# Tuning an antibody against a UPF0147 family protein

The target is a UPF0147 family protein from a Candidatus Woesearchaeota archaeon.

Target sequence: MTDAIAEAILALEELKEDTNLPKNMKQKIMQIITDLQTKGKSSLSISKIVNALEEISEDMNLQSYTRTQLFNIVSILEAV

Starting antibody Fv, numbered sequentially along each chain: VH: QVQLQQSGAELMKPGASVKISCKATGYTSTSNIIEWVKQRPGHGLEWIGEIDPGSGRTNYNEKFKGKATFTADTSSNTAYMQLSSLTSEDSAVYYCARRVFEKRKFLTYWGQGTSVTVSS VL: DIKMTQSPSSMYASLGERVTITCKASQDIYKLLSWFQQKPGKSPKTLIYRASSLHDGVPSRFSGSGSGQDYSLTISSLEYEDMGIYYCLQFSRYVSTFGSGTKLEIK

The two are predicted to dock like this:
């Protein structure tokens, strides 16, 4: 597992525990963590995960904390 | 190019309230946050809080809850900070800053500052 | 809230010298840290975003590094115009916090 994938998972775990996170958003984040843990070694899998994160980040109801974390995680993963 | 223009200097009496404006001009990204920062003479920078102008959502440093109140008017691209129950400890330069989220960048642009002086 | 411990609080350095300023966070901030420069009477200027990326128009002698809780700003060769006060800011939580600042003087 690359340092970037491990770093992204740590950040996603922190975000998942945010009590202000809507339930459907938490479920999407949990799936992304699972995908990174099981599928995250291929560049194609990383690209799909980045696209999913970007789609989540465009939700107009997100708090700035959530949007900041999602953009940061995208930046971490794209450095792979 | 993003520019932030703040309202002019204010001389205030203790107990009064003041409202500082911060107008954004130029390109506005899909995501931006207006932050407010305090700097007393000879002191460092202190984060007061932030507002998302699109949603109106705010986050405050606990120290400033009850002191500072943020609002925004999206039609004029202007954010406001009101300071209430002024004391000499509120005498400072107040900055607004705009954090822009553009893909992989976290750019921050600063206003020119607004001096508030509270005289006894 | 995350405490940012910035050091040194002030320093003197010679022209052309390599200068390093540090900030330590009380918890992991996931590289969500910016560096600012402030000259007397002026607004802060952003130097570095996301720990290591240069903001637009910033000279390449400035660099940032770090991860987790430990971050640094380096000026590879000090120039006279680099005098001022330097601040870090973490924005990894709902509440952002500044470091206490480092005053950099030449000589």
């Amino acid at each position: 597992m690359t340092d970037a994938i491990a770093e992204a998972i740590l950040a996603l775990e922190e975000l998942k525990e945010d009590t202000n996170l809507p339930k459907n958003m938490k479920q999407k984040i949990m799936q992304i963590i699972t995908d990174l843990q099981t599928k995250g070694k291929s560049s194609l899998s990383i690209s799909k995960i980045v696209n999913a994160l970007e789609e989540i980040s465009e939700d107009m109801n997100l708090q700035s904390y959530t949007r900041t974390q999602l953009f940061n995680i995208v930046s971490i993963l794209e450095a792979v | 190019q993003v520019q932030l223009q703040q309202s002019g200097a204010e001389l205030m009496k203790p107990g009064a309230s003041v409202k500082i404006s911060c107008k954004a001009t130029g390109y506005t990204s899909t995501s931006n946050i207006i932050e407010w920062v305090k700097q007393r003479p000879g002191h460092g920078l202190e984060w007061i809080g932030e507002i998302d102008p699109g949603s109106g959502r705010t986050n405050y440093n606990e120290k400033f809850k009850g002191k500072a109140t943020f609002t925004a008017d999206t039609s004029s691209n202007t954010a406001y900070m009101q300071l209430s129950s002024l004391t000499s400890e509120d005498s400072a330069v107040y900055y607004c800053a705009r954090r822009v989220f553009e893909k992989r960048k976290f750019l921050t642009y600063w206003g020119q500052g607004t001096s508030v002086t509270v005289s006894s | 809230d995350i405490k940012m411990t910035q050091s040194p609080s002030s320093m003197y350095a010679s022209l052309g010298e390599r200068v390093t300023i540090t900030c330590k966070a009380s918890q992991d901030i996931y590289k969500l840290l910016s560096w600012f420069q402030q000259k007397p009477g002026k607004s802060p200027k952003t130097l570095i975003y996301r720990a290591s990326s240069l903001h637009d128009g910033v000279p390449s002698r400035f660099s940032g590094s770090g991860s987790g809780q430990d971050y640094s700003l380096t000026i590879s060769s000090l120039e006279y115009e680099d005098m001022g006060i330097y601040y870090c800011l973490q924005f990894s939580r709902y509440v952002s916090t500044f470091g206490s600042g480092t005053k950099l003087e030449i000589k």

Every structure and outcome here comes from computer prediction, with nothing measured in a lab.

## The loops around target Ser64 and Asn72

Problem: What happens when heavy-chain E102R is combined with light-chain L32F?

Solution: The candidate scores far below the starting design, with no reliable binding pose. Heavy-chain Glu102 has no steady target contact, whereas light-chain Leu32 rests against target Thr68 and Asn72. Either the charge reversal or the bulkier ring could be responsible.

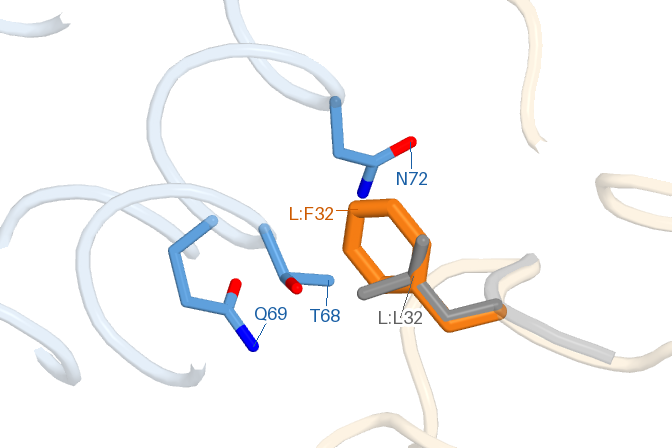
Light-chain L32F, laid onto the earlier pose, with the old side chain gray, the new one orange and target Thr68, Gln69 and Asn72 blue. Dashes in these pictures mark polar contacts in a single prediction; a bond that most other predictions lack is treated as absent in the text.

Problem: How does heavy-chain I33Y fare?

Solution: It is predicted to be tolerated, and the incumbent stays. Isoleucine touches only target Ser64, while tyrosine also reaches Gln63 and Arg67, hydrogen-bonding to Arg67 and the Leu62 backbone. These extra contacts bring no clear gain.

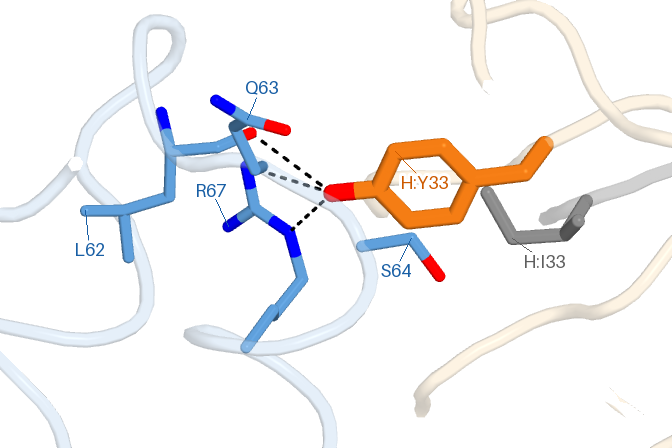
Heavy-chain I33Y beside target Leu62, Gln63, Ser64 and Arg67.

Problem: What does light-chain Y30S do?

Solution: It is predicted to improve binding and becomes the incumbent. Serine gives up the ring's packing on target Ala11 and Glu14 but keeps the backbone hydrogen bond to Asn72. That bond needs no particular side chain, so the ring may be unhelpful bulk.

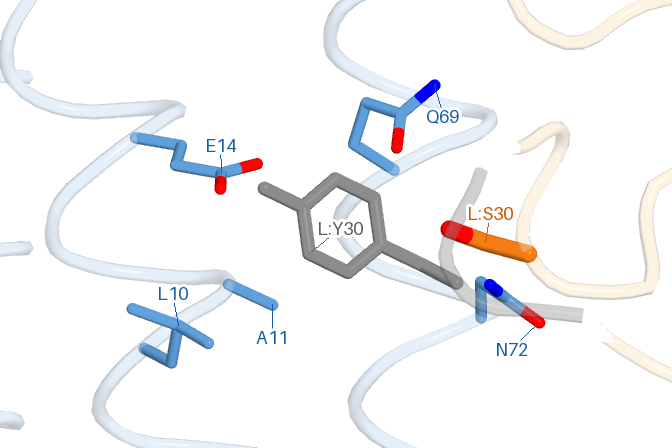
Light-chain Y30S near target Ala11, Glu14 and Asn72.

Problem: What about heavy-chain E50F with light-chain Y94K?

Solution: A large predicted loss follows, and no dependable pose emerges. In the incumbent, heavy-chain Glu50 hydrogen-bonds to target Ser64, and light-chain Tyr94 bonds to Asp18 and Asn20 while lying against Gln63 and Tyr65. Phenylalanine lacks a polar tip and lysine lacks a ring, so both sites may suffer.

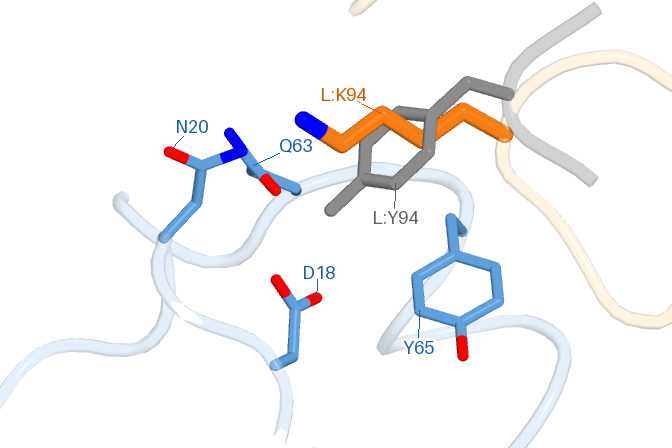
Light-chain Y94K with target Asp18, Asn20, Gln63 and Tyr65.

Problem: How do heavy-chain R99E and light-chain S30Y fare together?

Solution: They are predicted to be highly damaging, leaving the pose uncertain. Light-chain Tyr30 was compatible with the starting complex, so suspicion falls on reversing the charge of heavy-chain Arg99, which hydrogen-bonds to target Ser64 in the incumbent.

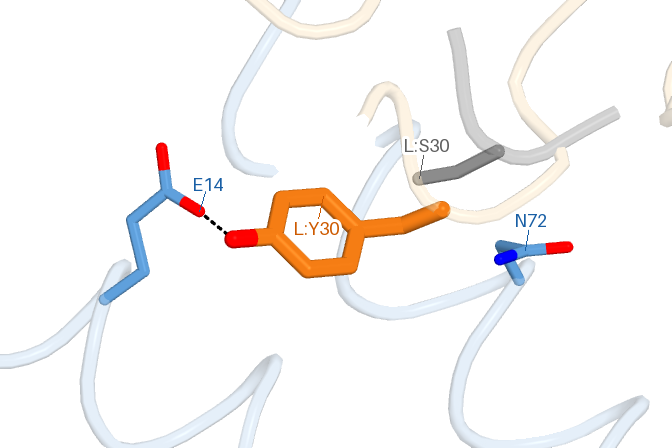
Light-chain S30Y near target Glu14 and Asn72.

Problem: What is the effect of heavy-chain I33P?

Solution: It scores level with the incumbent and is not kept. Proline, like isoleucine, touches target Ser64. Heavy-chain Asp52 loses its salt bridge to target Arg67 and heavy-chain Phe101 loses some packing, but light-chain Tyr94 gains a hydrogen bond to target Gln63, perhaps compensating.

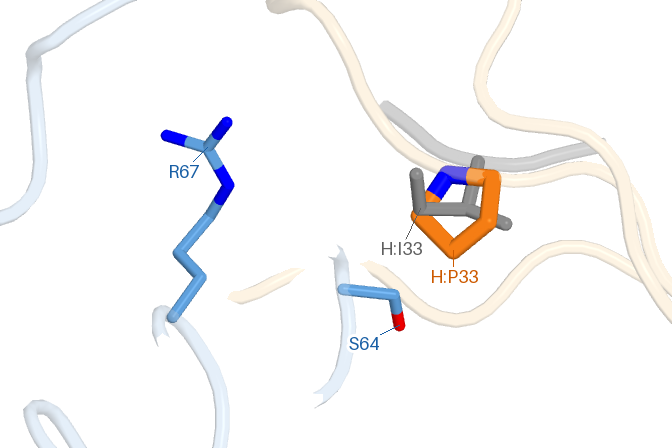
Heavy-chain I33P beside target Ser64 and Arg67.

## The target's Asn61–Gln63 loop and adjoining helix

Problem: What comes of heavy-chain R57Q plus light-chain L32F?

Solution: The pair scores far below the incumbent and yields no trustworthy pose. Heavy-chain Arg57 normally lies along target Asn61 and Gln63, bonding to the Asn61 backbone. Glutamine is shorter and uncharged, though the recurrence of light-chain L32F also suggests crowding near target Thr68.

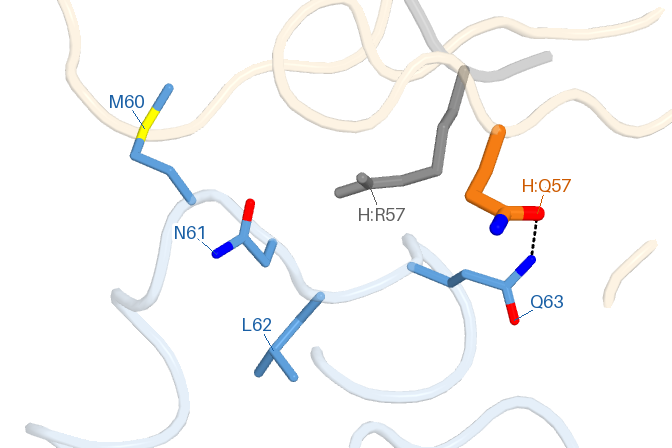
Heavy-chain R57Q by target Asn61, Leu62 and Gln63.

Problem: How does heavy-chain R57Y do on its own?

Solution: It is predicted to impair binding. Tyrosine keeps arginine's backbone bond to target Asn61 and adds packing on Leu62, so the contacts do not explain the drop. Arginine's charge or flexibility may matter.

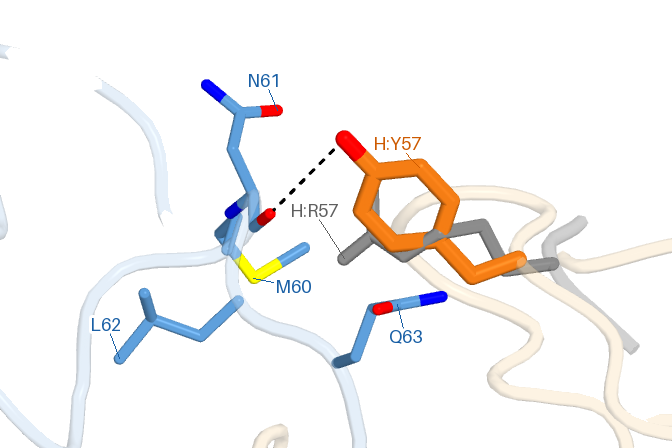
Heavy-chain R57Y by target Asn61, Leu62 and Gln63.

Problem: What happens with heavy-chain S31G and light-chain L32V?

Solution: The result is a predicted loss. Heavy-chain position 31 only grazes target Arg67 either way. Light-chain Val32 still meets target Asn72 but no longer reaches Thr68, making its shorter side chain a plausible cause.

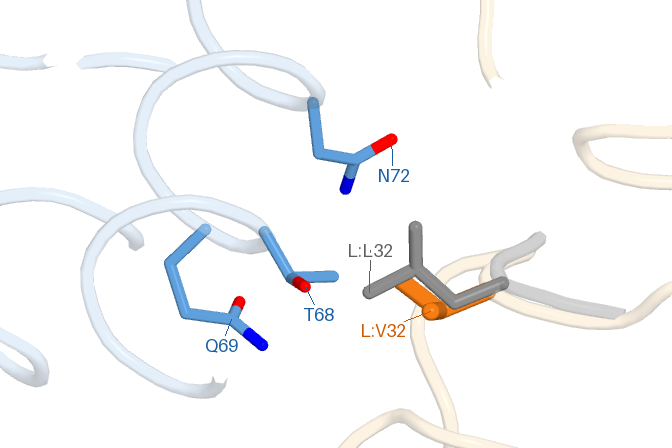
Light-chain L32V with target Thr68, Gln69 and Asn72.

Problem: What do light-chain F91G and R93P do?

Solution: They are predicted to impair binding severely, and no convincing pose forms. Light-chain Phe91 sits against target Thr68, while light-chain Arg93 just brushes target Tyr65. Glycine removes the packing ring, and proline could reshape the loop.

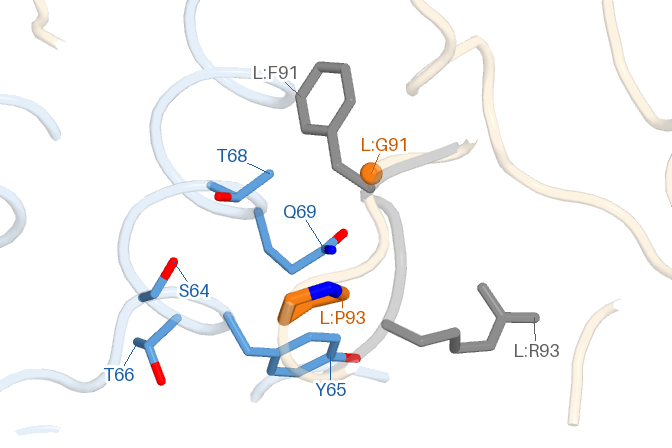
Light-chain F91G and R93P, laid onto the earlier pose, near target Tyr65, Thr68 and Gln69.

Problem: How does light-chain R50H fare alongside light-chain Y94L?

Solution: This candidate scores far below the incumbent, its pose unresolved. Light-chain Arg50 hydrogen-bonds to target Asn72 and leans on Ser75, a reach histidine may lack. Leucine cannot make the side-chain hydrogen bonds that light-chain Tyr94 offers target Asp18 and Asn20.

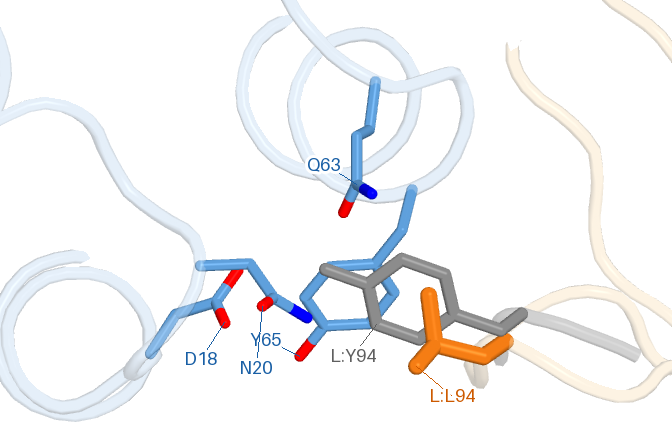
Light-chain Y94L with target Asp18, Asn20, Gln63 and Tyr65.

## The helical face from target Ser64 to Glu78

Problem: What follows from heavy-chain R99K and F106L?

Solution: The pair is predicted to be advantageous, and both replacements join the incumbent. Heavy-chain Lys99 loses arginine's bond to target Ser64, and heavy-chain Leu106 keeps target Phe71 but releases Thr68. Light-chain Tyr49 and Arg50 now also press on Phe71, and heavy-chain Ser31 bonds to target Arg67. Smaller side chains may let the surfaces settle together, though neither replacement can be credited alone.

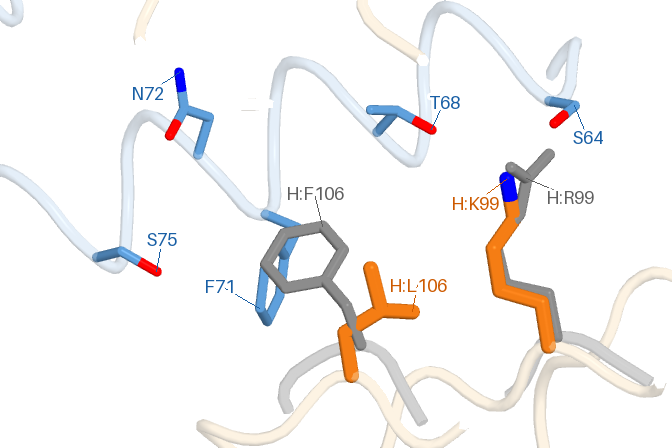
Heavy-chain R99K and F106L near target Ser64, Thr68 and Phe71.

Problem: What about heavy-chain L106F with heavy-chain L107S?

Solution: The predicted loss is large. The restored phenylalanine meets target Asn72 instead of Phe71. Light-chain Tyr49 loses its contact with Phe71, and light-chain Ser30 its bond to Asn72. Heavy-chain position 107 has no steady target contact either way, but its leucine may support the loop from within.

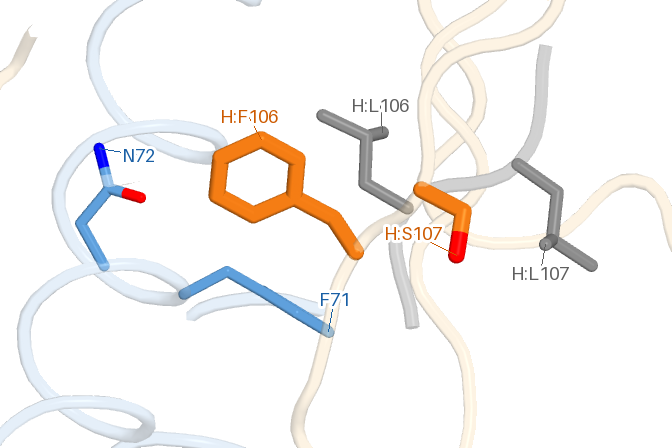
Heavy-chain L106F and L107S near target Phe71 and Asn72.

Problem: How does heavy-chain I33Y fare with heavy-chain K103R?

Solution: The candidate scores above the incumbent and replaces it. Heavy-chain Tyr33 again extends beyond target Ser64 to Gln63, Arg67 and the Leu62 backbone. Heavy-chain Lys99 gains a bond to Ser64, while heavy-chain Asp52 loses its salt bridge to Arg67. Heavy-chain Arg103 makes no steady contact, where lysine grazed target Phe71. Since I33Y alone was neutral earlier, the gain may depend on its partner or the intervening replacements.

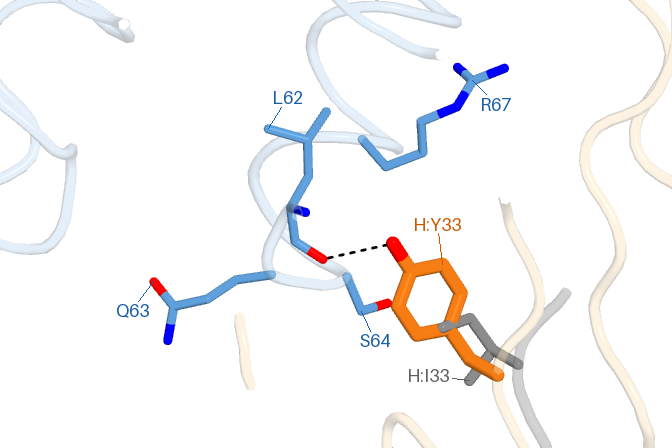
Heavy-chain I33Y beside target Leu62, Gln63, Ser64 and Arg67.

Problem: What do heavy-chain R104L and K105W do?

Solution: They are predicted to be very damaging. Heavy-chain Arg104 forms salt bridges with target Glu54 and Glu78, whereas leucine merely nestles against Val74, Ser75 and Glu78. Heavy-chain position 105 hardly meets target Phe71 either way, so the lost charge pairing is the likelier cause.

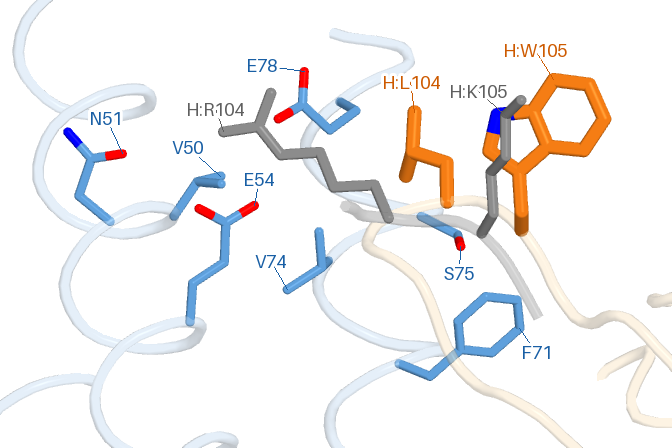
Heavy-chain R104L and K105W near target Glu54, Phe71 and Glu78.

Problem: What happens with light-chain L32G and R93Y?

Solution: The pair scores far below the incumbent, without a credible pose. Glycine removes the side chain that packs against target Thr68 and Asn72, while tyrosine adds a ring where arginine only skims target Tyr65. Either could unsettle the fit.

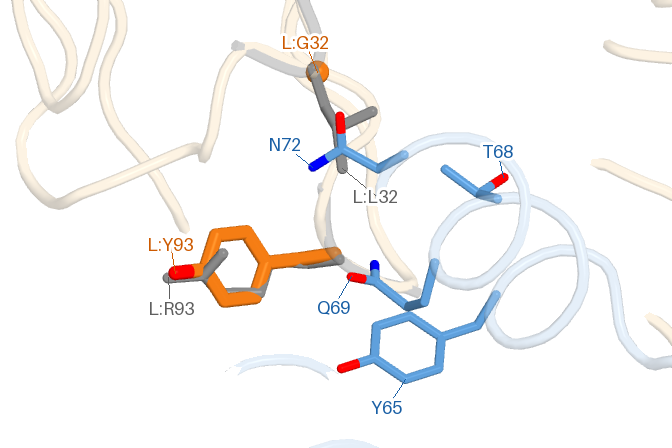
Light-chain L32G and R93Y, laid onto the earlier pose, near target Tyr65, Thr68 and Asn72.

Problem: How does heavy-chain Y33M fare?

Solution: It brings a predicted loss. Methionine retains only the contact with target Ser64, dropping Gln63, Arg67 and the Leu62 backbone bond, and heavy-chain Lys99 loses its bond to Ser64. Tyrosine's ring and hydroxyl appear useful in this background.

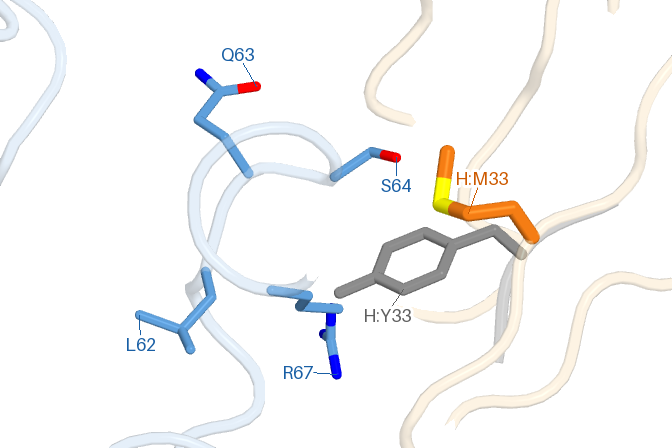
Heavy-chain Y33M beside target Leu62, Gln63, Ser64 and Arg67.

Problem: What does light-chain L32T do?

Solution: It is predicted to impair binding sharply. Threonine trades leucine's packing on target Thr68 and Asn72 for a hydrogen bond to Asn72, and heavy-chain Tyr33 and Arg57 lose contacts too. This single replacement suggests that leucine's nonpolar shape helps seat the whole interface.

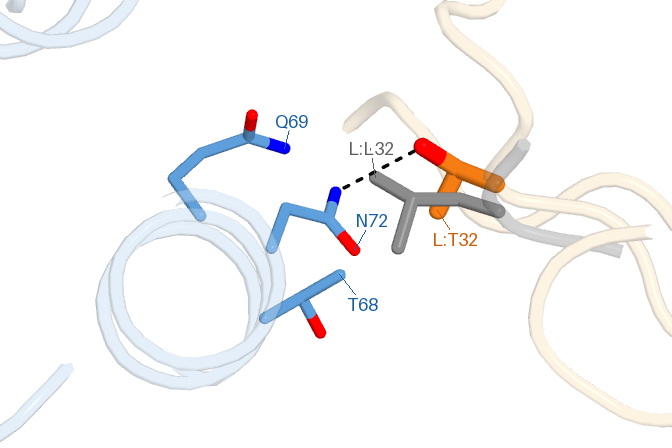
Light-chain L32T with target Thr68, Gln69 and Asn72.

## What this target wants

The best design carries light-chain Y30S and heavy-chain I33Y, R99K, K103R and F106L. It scores far above the start, with a confidently predicted interface.

Final sequence: VH: QVQLQQSGAELMKPGASVKISCKATGYTSTSNYIEWVKQRPGHGLEWIGEIDPGSGRTNYNEKFKGKATFTADTSSNTAYMQLSSLTSEDSAVYYCARKVFERRKLLTYWGQGTSVTVSS VL: DIKMTQSPSSMYASLGERVTITCKASQDISKLLSWFQQKPGKSPKTLIYRASSLHDGVPSRFSGSGSGQDYSLTISSLEYEDMGIYYCLQFSRYVSTFGSGTKLEIK

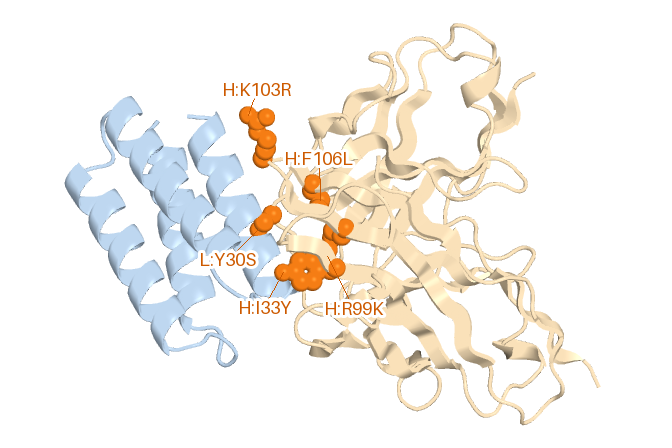
The final complex, target pale blue and binder pale orange, with side chains that differ from the start as orange spheres.

The predictions favor nonpolar packing around target Thr68 and Phe71, from light-chain Leu32 and Phe91 and heavy-chain Phe101 and Leu106. Around this core they favor hydrogen bonding: heavy-chain Glu50 and Lys99 to target Ser64, heavy-chain Tyr33 to the target Leu62 backbone, light-chain Tyr94 to target Asp18 and Asn20, and light-chain Arg50 to target Asn72. Heavy-chain Arg104 supplies positive charge for target Glu54 and Glu78.

Single replacements support a small serine at light-chain position 30, leucine over polar threonine at light-chain 32, arginine over tyrosine at heavy-chain 57, and tyrosine over methionine at heavy-chain 33. Paired replacements argue, less certainly, against resizing light-chain Leu32, removing the rings at light-chain 91 and 94, or giving up positive charge at heavy-chain 99 and 104. Extra contacts alone do not ensure a predicted gain.